# A nanobody against holo-[acyl-carrier-protein] synthase

The target is holo-[acyl-carrier-protein] synthase from Bacillota, the enzyme that attaches a phosphopantetheine arm to acyl carrier protein. The site spans a loop, neighbouring helices and the C-terminal tail of the chain shown.

Target sequence: MRIACGADIVENKRISDAVSRSDRFLEKNFTPGEIKYCRSKKTLMNQSLAARFAAKEAVSKALGTGFCATVQPIHIEVINDEKGKPHILLNEQLKARFPDIMDISVSLSHCKEYSVAYAVITFKEEQDGSHILSYG

Starting nanobody: QVQLAETGGGLVQPGGARTLSCAASESIENIAAIGWYRQAPGKPRELVAEIVRTGIIFYGDSLKGRFTISRDNAANTVNLQMNNLAPEDTALYYCNAYLRRGGLSLEYWGQGTQVTVSS

Modelled complex:
Amino acid sequence: MRIACGADIVENKRISDAVSRSDRFLEKNFTPGEIKYCRSKKTLMNQSLAARFAAKEAVSKALGTGFCATVQPIHIEVINDEKGKPHILLNEQLKARFPDIMDISVSLSHCKEYSVAYAVITFKEEQDGSHILSYG
Amino acid sequence: QVQLAETGGGLVQPGGARTLSCAASESIENIAAIGWYRQAPGKPRELVAEIVRTGIIFYGDSLKGRFTISRDNAANTVNLQMNNLAPEDTALYYCNAYLRRGGLSLEYWGQGTQVTVSS
Repeated sequence: MRIACGADIVENKRISDAVSRSDRFLEKNFTPGEIKYCRSKKTLMNQSLAARFAAKEAVSKALGTGFCATVQPIHIEVINDEKGKPHILLNEQLKARFPDIMDISVSLSHCKEYSVAYAVITFKEEQDGSHILSYG
Repeated sequence: QVQLAETGGGLVQPGGARTLSCAASESIENIAAIGWYRQAPGKPRELVAEIVRTGIIFYGDSLKGRFTISRDNAANTVNLQMNNLAPEDTALYYCNAYLRRGGLSLEYWGQGTQVTVSS
């Protein structure tokens, strides 16, 4: 079993400014389900979006890529269970690129000005080697 | 704000080879991801290849191992070696980069360079 982690901090105002500037920002980075959930938070909508964006970024870092053409925020969905606990769903294309993922865990927190996320990914055991791989 | 300049396009015969180069206005060691897209007439733009800062490489689904992306840190370029070119590879090839700014990932594009594979 191999473990990787990532963390990210996002200024809440950066997200609210981006959302105010363009409807395209919201739809480019968040699924319809995430948008619906965050809108249900009313005055806390932008804080909820910022926490989710930080989570997506943290996961991308734990994958070893950061955001890129292949790994984009829309591909990493944050969902909440009945108790409000956040979970990560990767879309099918991204899961195919990382078939050795066993589990993804996230923790989100925020204050008035900032949102932070921490992600831990466990991978199936494999032999160490070059990290430069052709995925296609 | 980064600027991207593509070179190396032109006319090539079927079966031929060509190397495209993308020069960046800032150090490619500071760019989160950089790579190549292409767009053929009447078709959607598609990823050809990208390399992330950690060295992981992704290729587009349709390329069948004929293309190789690499970084040249000394030249500050990202290069696309294209082999065994066919008419379906005719397209406008764009350099694309992702930079992280204030917790957001920003995307930048070059102007593109035309590759034409024909008689």

All structures here are computed rather than measured, so every effect on binding is a prediction. Numbering runs sequentially along each chain, without an antibody scheme.

Initially, the binder's CDR2 meets the target's Gly64–Gln72 loop and tail, while CDR3 reaches from that loop to the helices. Each step mutates the reference, meaning the best design so far, and is compared with it.

## The target loop and its surroundings

Step 1. What is the predicted binding outcome of p.Thr54Leu + p.Phe58Leu?

Result: A large reduction. In the reference's CDR2, Thr54 hydrogen-bonds to the backbone of target Gly64, and Phe58 nestles among target Thr65, Cys68, Thr70, Arg97, Phe98 and Tyr135. The variant cannot be placed reliably. Leucine offers neither a hydroxyl nor a ring, and either loss could matter.

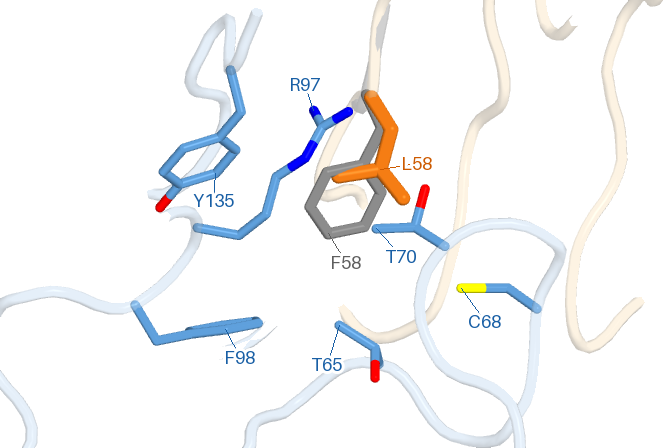
The mutation p.Phe58Leu, overlaid on the earlier pose, with the old side chain gray, the new one orange and target residues, including Thr65, Arg97 and Tyr135, blue. The close-ups each come from a single predicted structure, whose polar contacts are dashed; the description keeps to bonds found in a majority of the models.

Step 2. Does p.Leu106Asp reduce the binder's modelled hold on the target?

Result: No, the hold is about the same. Neither side chain makes lasting target contact from this CDR3 position, which probably explains why a charge is tolerated. The reference keeps leucine.

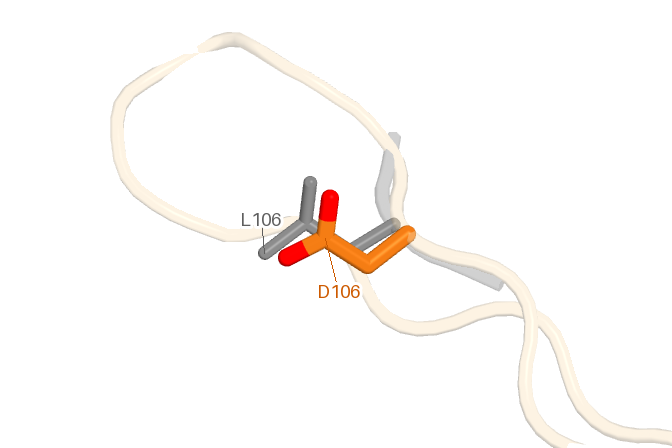
The mutation p.Leu106Asp, with no target residue near enough to draw.

Step 3. Is predicted binding lost with p.Ala33Leu + p.Gly55Tyr?

Result: Yes, it declines sharply. Ala33 in CDR1 rests against target Cys68, and Gly55 in CDR2 grazes target His131 and Ile132. With both enlarged, no dependable binding arrangement emerges. Crowding is plausible at either position.

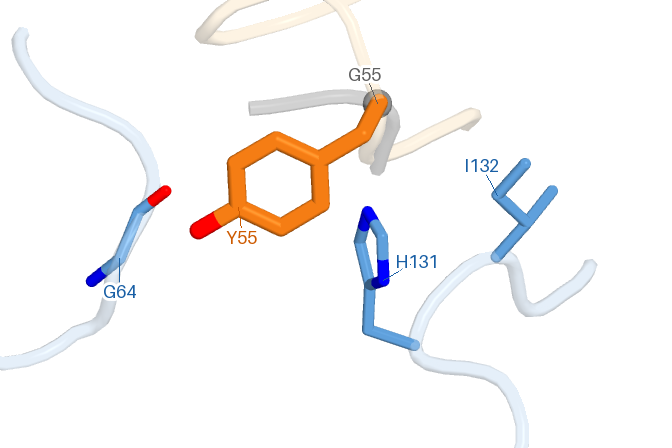
The mutation p.Gly55Tyr, overlaid on the earlier pose beside target Gly64, His131 and Ile132.

Step 4. Is p.Phe58Glu bad news for computed binding?

Result: Yes, very bad news. Glutamate forms a salt bridge with target Arg97 but gives up the ring's broad packing. Binder Glu50 also loses its hydrogen bonds to target Thr70, although CDR3 gains some contacts. This single mutation suggests that a charge pair cannot replace a large nonpolar surface between loop and tail.

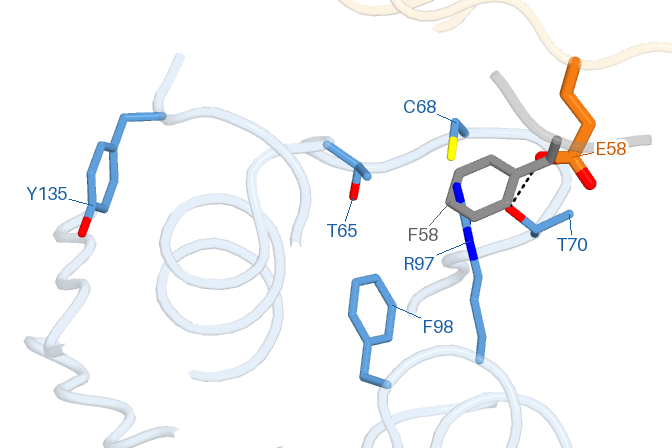
The mutation p.Phe58Glu among target Thr65, Thr70, Arg97, Phe98 and Tyr135.

Step 5. Is the expected effect of p.Val52Glu + p.Ser105Ala on affinity positive, negative or null?

Result: Strongly negative. Val52 in CDR2 lies against target Thr65 and Cys68, and Ser105 in CDR3 against target Phe67. The variant's placement is uncertain. Burying a carboxylate in valine's place could be costly, but the mutations are not tested separately.

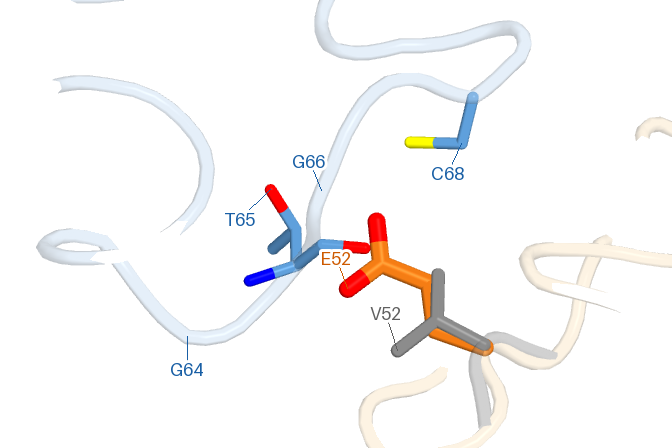
The mutation p.Val52Glu, overlaid on the earlier pose near target Gly64, Thr65 and Cys68.

## CDR2 and CDR3 along the loop and tail

Step 6. What happens to predicted binding with p.Ile57Val + p.Ser105Asn?

Result: No meaningful shift. Position 57 in CDR2 trades contact with target Ile132 for Ser134, while binder Asn105 meets target Phe67 as serine does. Both mutations keep the original chemical character, which may explain the tolerance. Neither is carried forward.

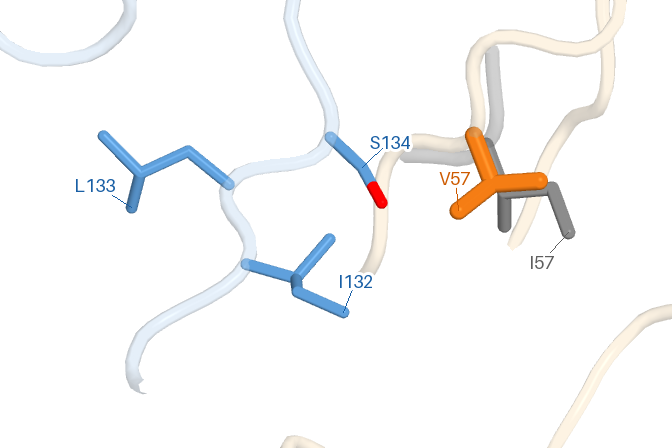
The mutation p.Ile57Val beside target Ile132, Leu133 and Ser134.

Step 7. Does p.Val52Met + p.Tyr98Trp + p.Leu104Asp loosen the modelled hold?

Result: Yes, greatly. In the reference, Val52 touches the target loop, CDR3's Tyr98 covers target Cys68 and Ala69 and hydrogen-bonds to Gln72, and binder Leu104 meets target Phe25 and Phe53. The variant has no trustworthy placement. Extra bulk at the loop or a charge against aromatic rings could each be responsible.

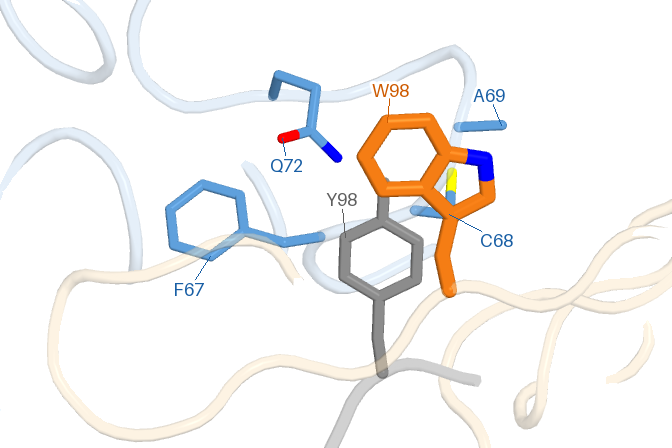
The mutation p.Tyr98Trp with target Phe67, Cys68, Ala69 and Gln72.

Step 8. Is p.Ile56His + p.Arg101Trp + p.Ser105Val bad news for predicted binding?

Result: Yes, by a wide margin. His56 in CDR2 keeps isoleucine's contact with target Gly64 and adds Thr65. In CDR3, position 101 still only brushes target Arg14, and position 105 still meets target Phe67. Framework Leu47 loses touch with target Ala69, but these modest changes do not explain the drop.

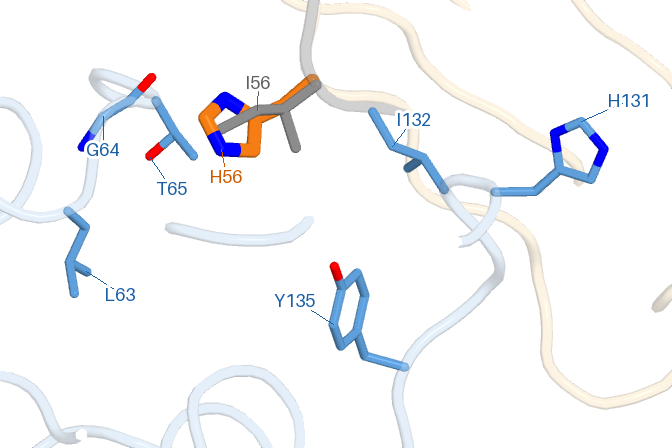
The mutation p.Ile56His near target Gly64, Thr65 and Tyr135.

Step 9. Is the computed effect of p.Thr54Asn + p.Tyr98Phe on affinity positive, negative or null?

Result: Essentially null. Binder Asn54 preserves the hydrogen bond to the backbone of target Gly64. Binder Phe98 cannot hydrogen-bond to target Gln72, yet lies against it, Cys68 and Ala69, so the tyrosine hydroxyl appears dispensable. The starting design remains the reference.

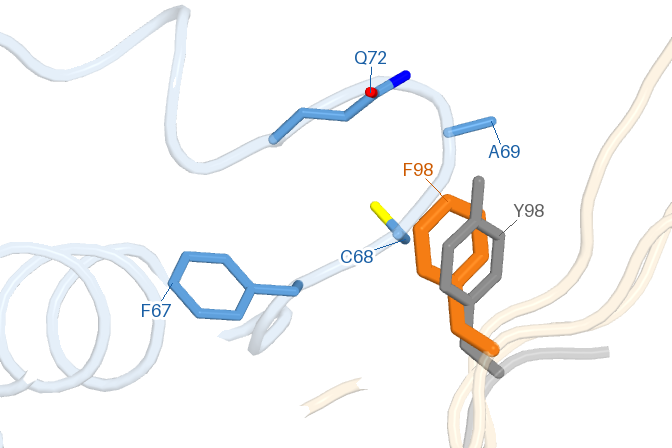
The mutation p.Tyr98Phe beside target Phe67, Cys68, Ala69 and Gln72.

## The tail strand and the loop's centre

Step 10. What is the predicted binding outcome of p.Ala33Ser + p.Ile57Leu?

Result: An improvement, and both mutations enter the reference. Binder Ser33 keeps the contact with target Cys68 and adds a hydrogen bond to the Ala69 backbone. Where binder Ile57 touches target Ile132, Leu57 lies against Ser134 and forms backbone-to-backbone hydrogen bonds with target Leu133 and Tyr135.

Such strand pairing may secure the tail, though neither mutation is isolated. Elsewhere, binder Tyr98 gains contact with target Phe67 and loses its hydrogen bond to Gln72, while framework Tyr37 and Leu47 leave target Ala69.

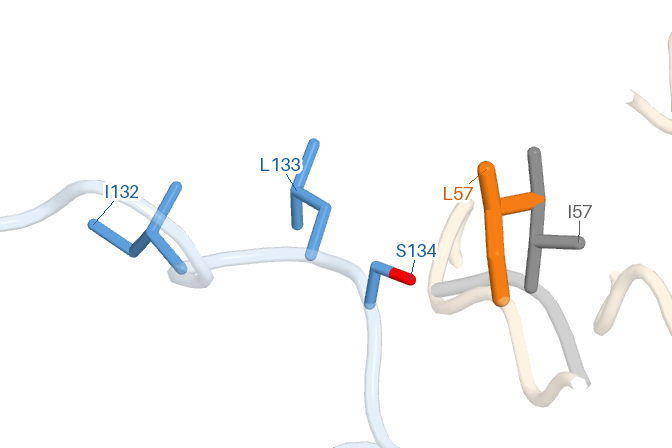
The mutation p.Ile57Leu alongside target Ile132, Leu133 and Ser134.

Step 11. Is modelled binding lost with p.Ser33Asp + p.Leu57Phe + p.Gly103Ser?

Result: Yes, it falls steeply. The reference has Ser33 bonded to the target loop, Leu57 paired with the tail and CDR3's Gly103 skimming target Phe25. No convincing complex emerges for the variant. A charge beside the loop backbone or a ring at the tail might interfere, but the cause is unresolved.

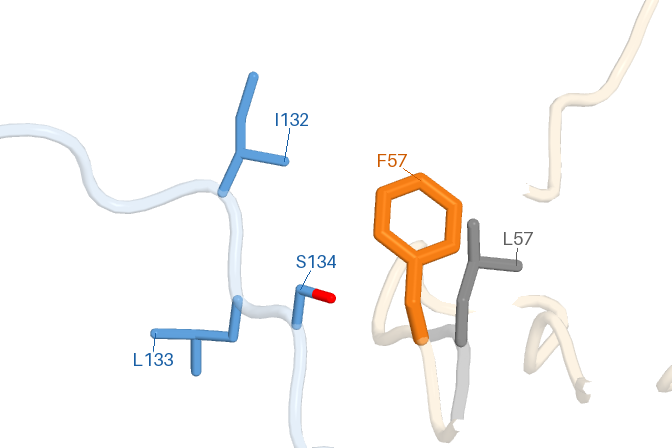
The mutation p.Leu57Phe with target Ile132, Leu133 and Ser134.

Step 12. Is p.Tyr98Phe alone bad news for expected binding?

Result: No, neither good nor bad. Either ring covers target Phe67, Cys68, Ala69 and Gln72, supporting the inference that the hydroxyl adds little. The reference keeps tyrosine.

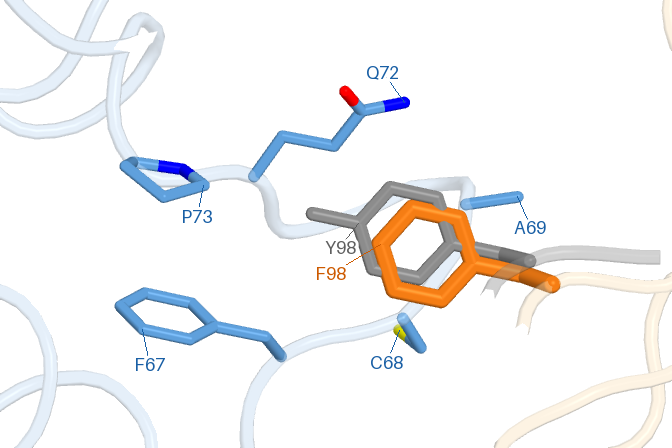
The mutation p.Tyr98Phe near target Phe67, Cys68, Ala69, Gln72 and Pro73.

Step 13. Is the predicted effect of p.Tyr98Lys on affinity positive, negative or null?

Result: Negative. Lysine still reaches target Cys68 and Ala69 but loses Phe67 and Gln72, and binder Ser33 loses its hydrogen bond to the loop. A flexible, charged chain seems to cover this surface less well than a flat ring.

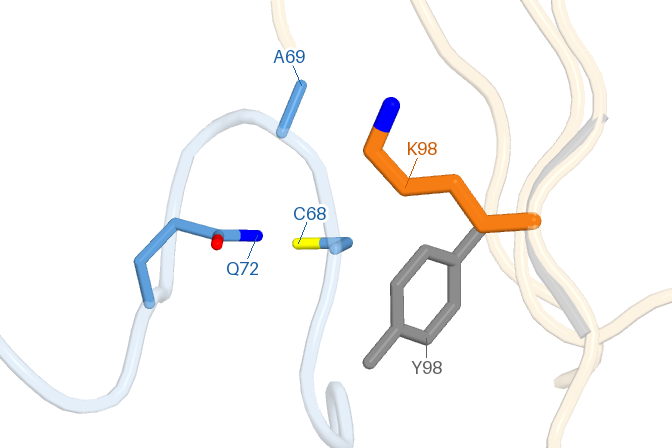
The mutation p.Tyr98Lys, with the old binder overlaid on the new pose near target Cys68, Ala69 and Gln72.

Step 14. How does computed binding respond to p.Phe58Tyr + p.Tyr98Ile?

Result: With a large reduction. In the reference, Phe58 sits among target Thr65, Thr70, Arg97, Phe98 and Tyr135, while binder Tyr98 covers the loop. The variant's contacts cannot be assigned reliably. An added hydroxyl may fit poorly at 58, the ring may be missed at 98, or both.

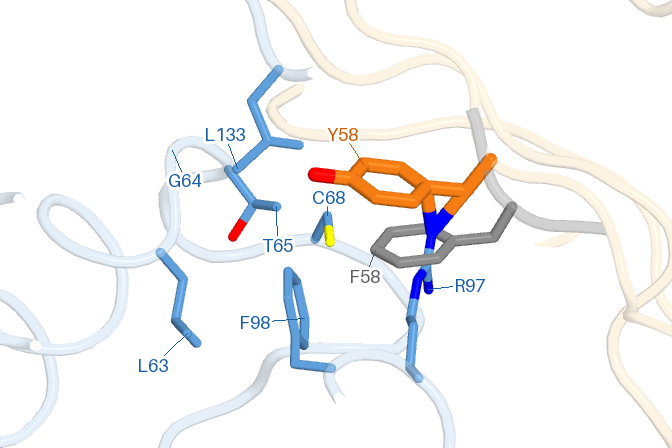
The mutation p.Phe58Tyr among target Thr65, Cys68, Arg97 and Phe98.

## The helical face and the adjoining loop

Step 15. Does p.Gly55Thr + p.Asn96Arg + p.Ser105His weaken the predicted hold?

Result: Yes, severely. The original residues make only glancing contact: Gly55 with target Leu133, CDR3's Asn96 with target Ala69, and Ser105 with target Lys28 and Asn29. All the replacements are larger, and the variant finds no clear placement. Light contact need not mean spare room.

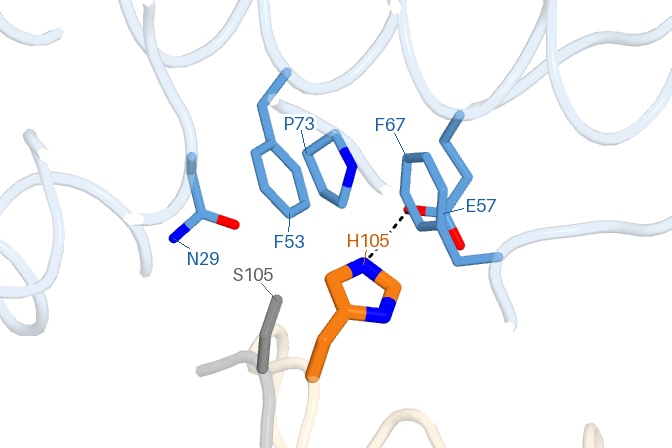
The mutation p.Ser105His near target Asn29, Phe53, Glu57 and Phe67.

Step 16. Is expected binding lost with p.Ile34Met + p.Ile56Val + p.Leu104Phe?

Result: No, it is gained, and all three mutations join the reference. Binder Phe104 keeps leucine's contact with target Phe25 and adds Ala18. Binder Val56 retains target Thr65 but drops Gly64 and Tyr135, while CDR1 position 34 has no persistent contact before or after. Wider hydrophobic coverage by the ring is a plausible reason, but the credit belongs to the group.

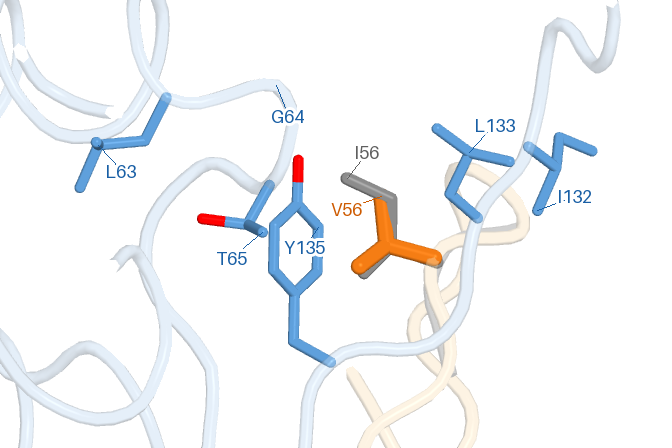
The mutation p.Ile56Val beside target Gly64, Thr65 and Tyr135.

Step 17. Is p.Ser33Gly bad news for modelled binding?

Result: No, it makes little difference. Glycine gives up serine's contact with target Cys68 and its hydrogen bond to Ala69. Other contacts appear, including binder Glu50 against target Cys68, and may compensate. The serine's bond seems inessential here, though the reference retains Ser33.

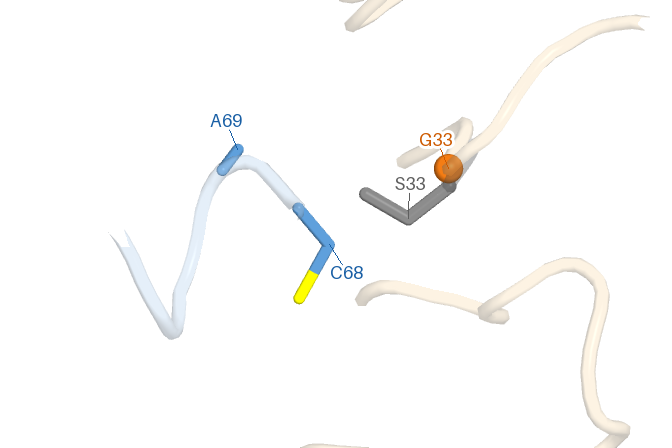
The mutation p.Ser33Gly beside target Cys68 and Ala69.

Step 18. Is the predicted effect of p.Gly103Ile on affinity positive, negative or null?

Result: Positive, and the mutation is kept. Glycine scarcely reaches target Arg14 and Phe53, whereas isoleucine settles against Arg14, Ile15, Phe25 and Phe53. Binder Ser105 also gains hydrogen bonds to target Lys28. The branched hydrocarbon probably fills a largely nonpolar hollow between the helices.

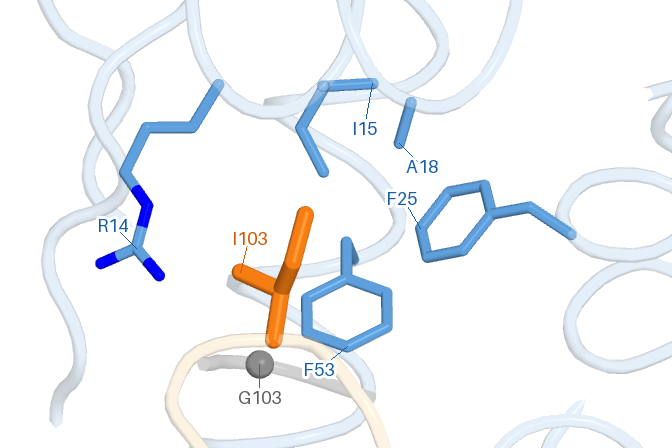
The mutation p.Gly103Ile among target Arg14, Ile15, Ala18, Phe25 and Phe53.

## The whole interface

The best design comes from step 18 and carries p.Ala33Ser + p.Ile34Met + p.Ile56Val + p.Ile57Leu + p.Gly103Ile + p.Leu104Phe. Its predicted binding is far better than the starting nanobody's, and its interface is modelled with confidence.

Final nanobody: QVQLAETGGGLVQPGGARTLSCAASESIENIASMGWYRQAPGKPRELVAEIVRTGVLFYGDSLKGRFTISRDNAANTVNLQMNNLAPEDTALYYCNAYLRRGIFSLEYWGQGTQVTVSS

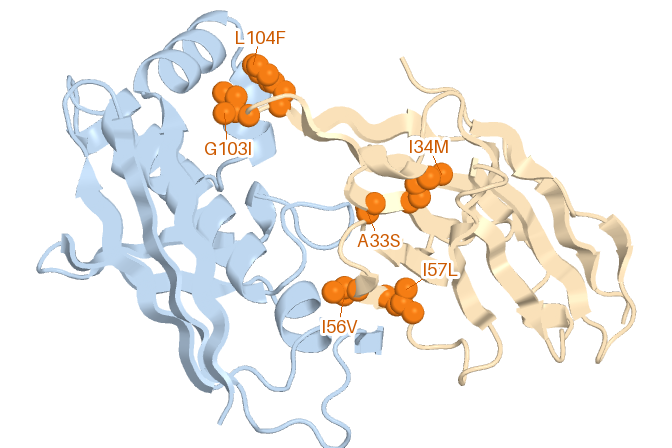
The final complex, with the target pale blue, the binder pale orange and side chains that differ from the start as orange spheres.

At the target loop, the predictions favor aromatic rings: phenylalanine at binder position 58 and tyrosine or phenylalanine at 98. Against the helices, they favor hydrophobic side chains, with Ile103 supported on its own and Phe104 as part of a group. Along the tail, they favor a design whose Leu57 and Tyr59 pair with the target backbone.

Small residues suit binder position 33, and threonine or asparagine can supply the hydrogen bond at 54. Binder Glu50 bonds to the loop, while Asp61 and Arg100 form salt bridges with target Arg97 and Glu57, respectively, though no step tests these three.

The predictions argue most directly against glutamate at 58 and lysine at 98, each a charge in place of a ring. More tentatively, since the evidence comes from combined mutations, they favor avoiding bulk or charge at 33 and 52, larger residues at 55 and an acid at 104.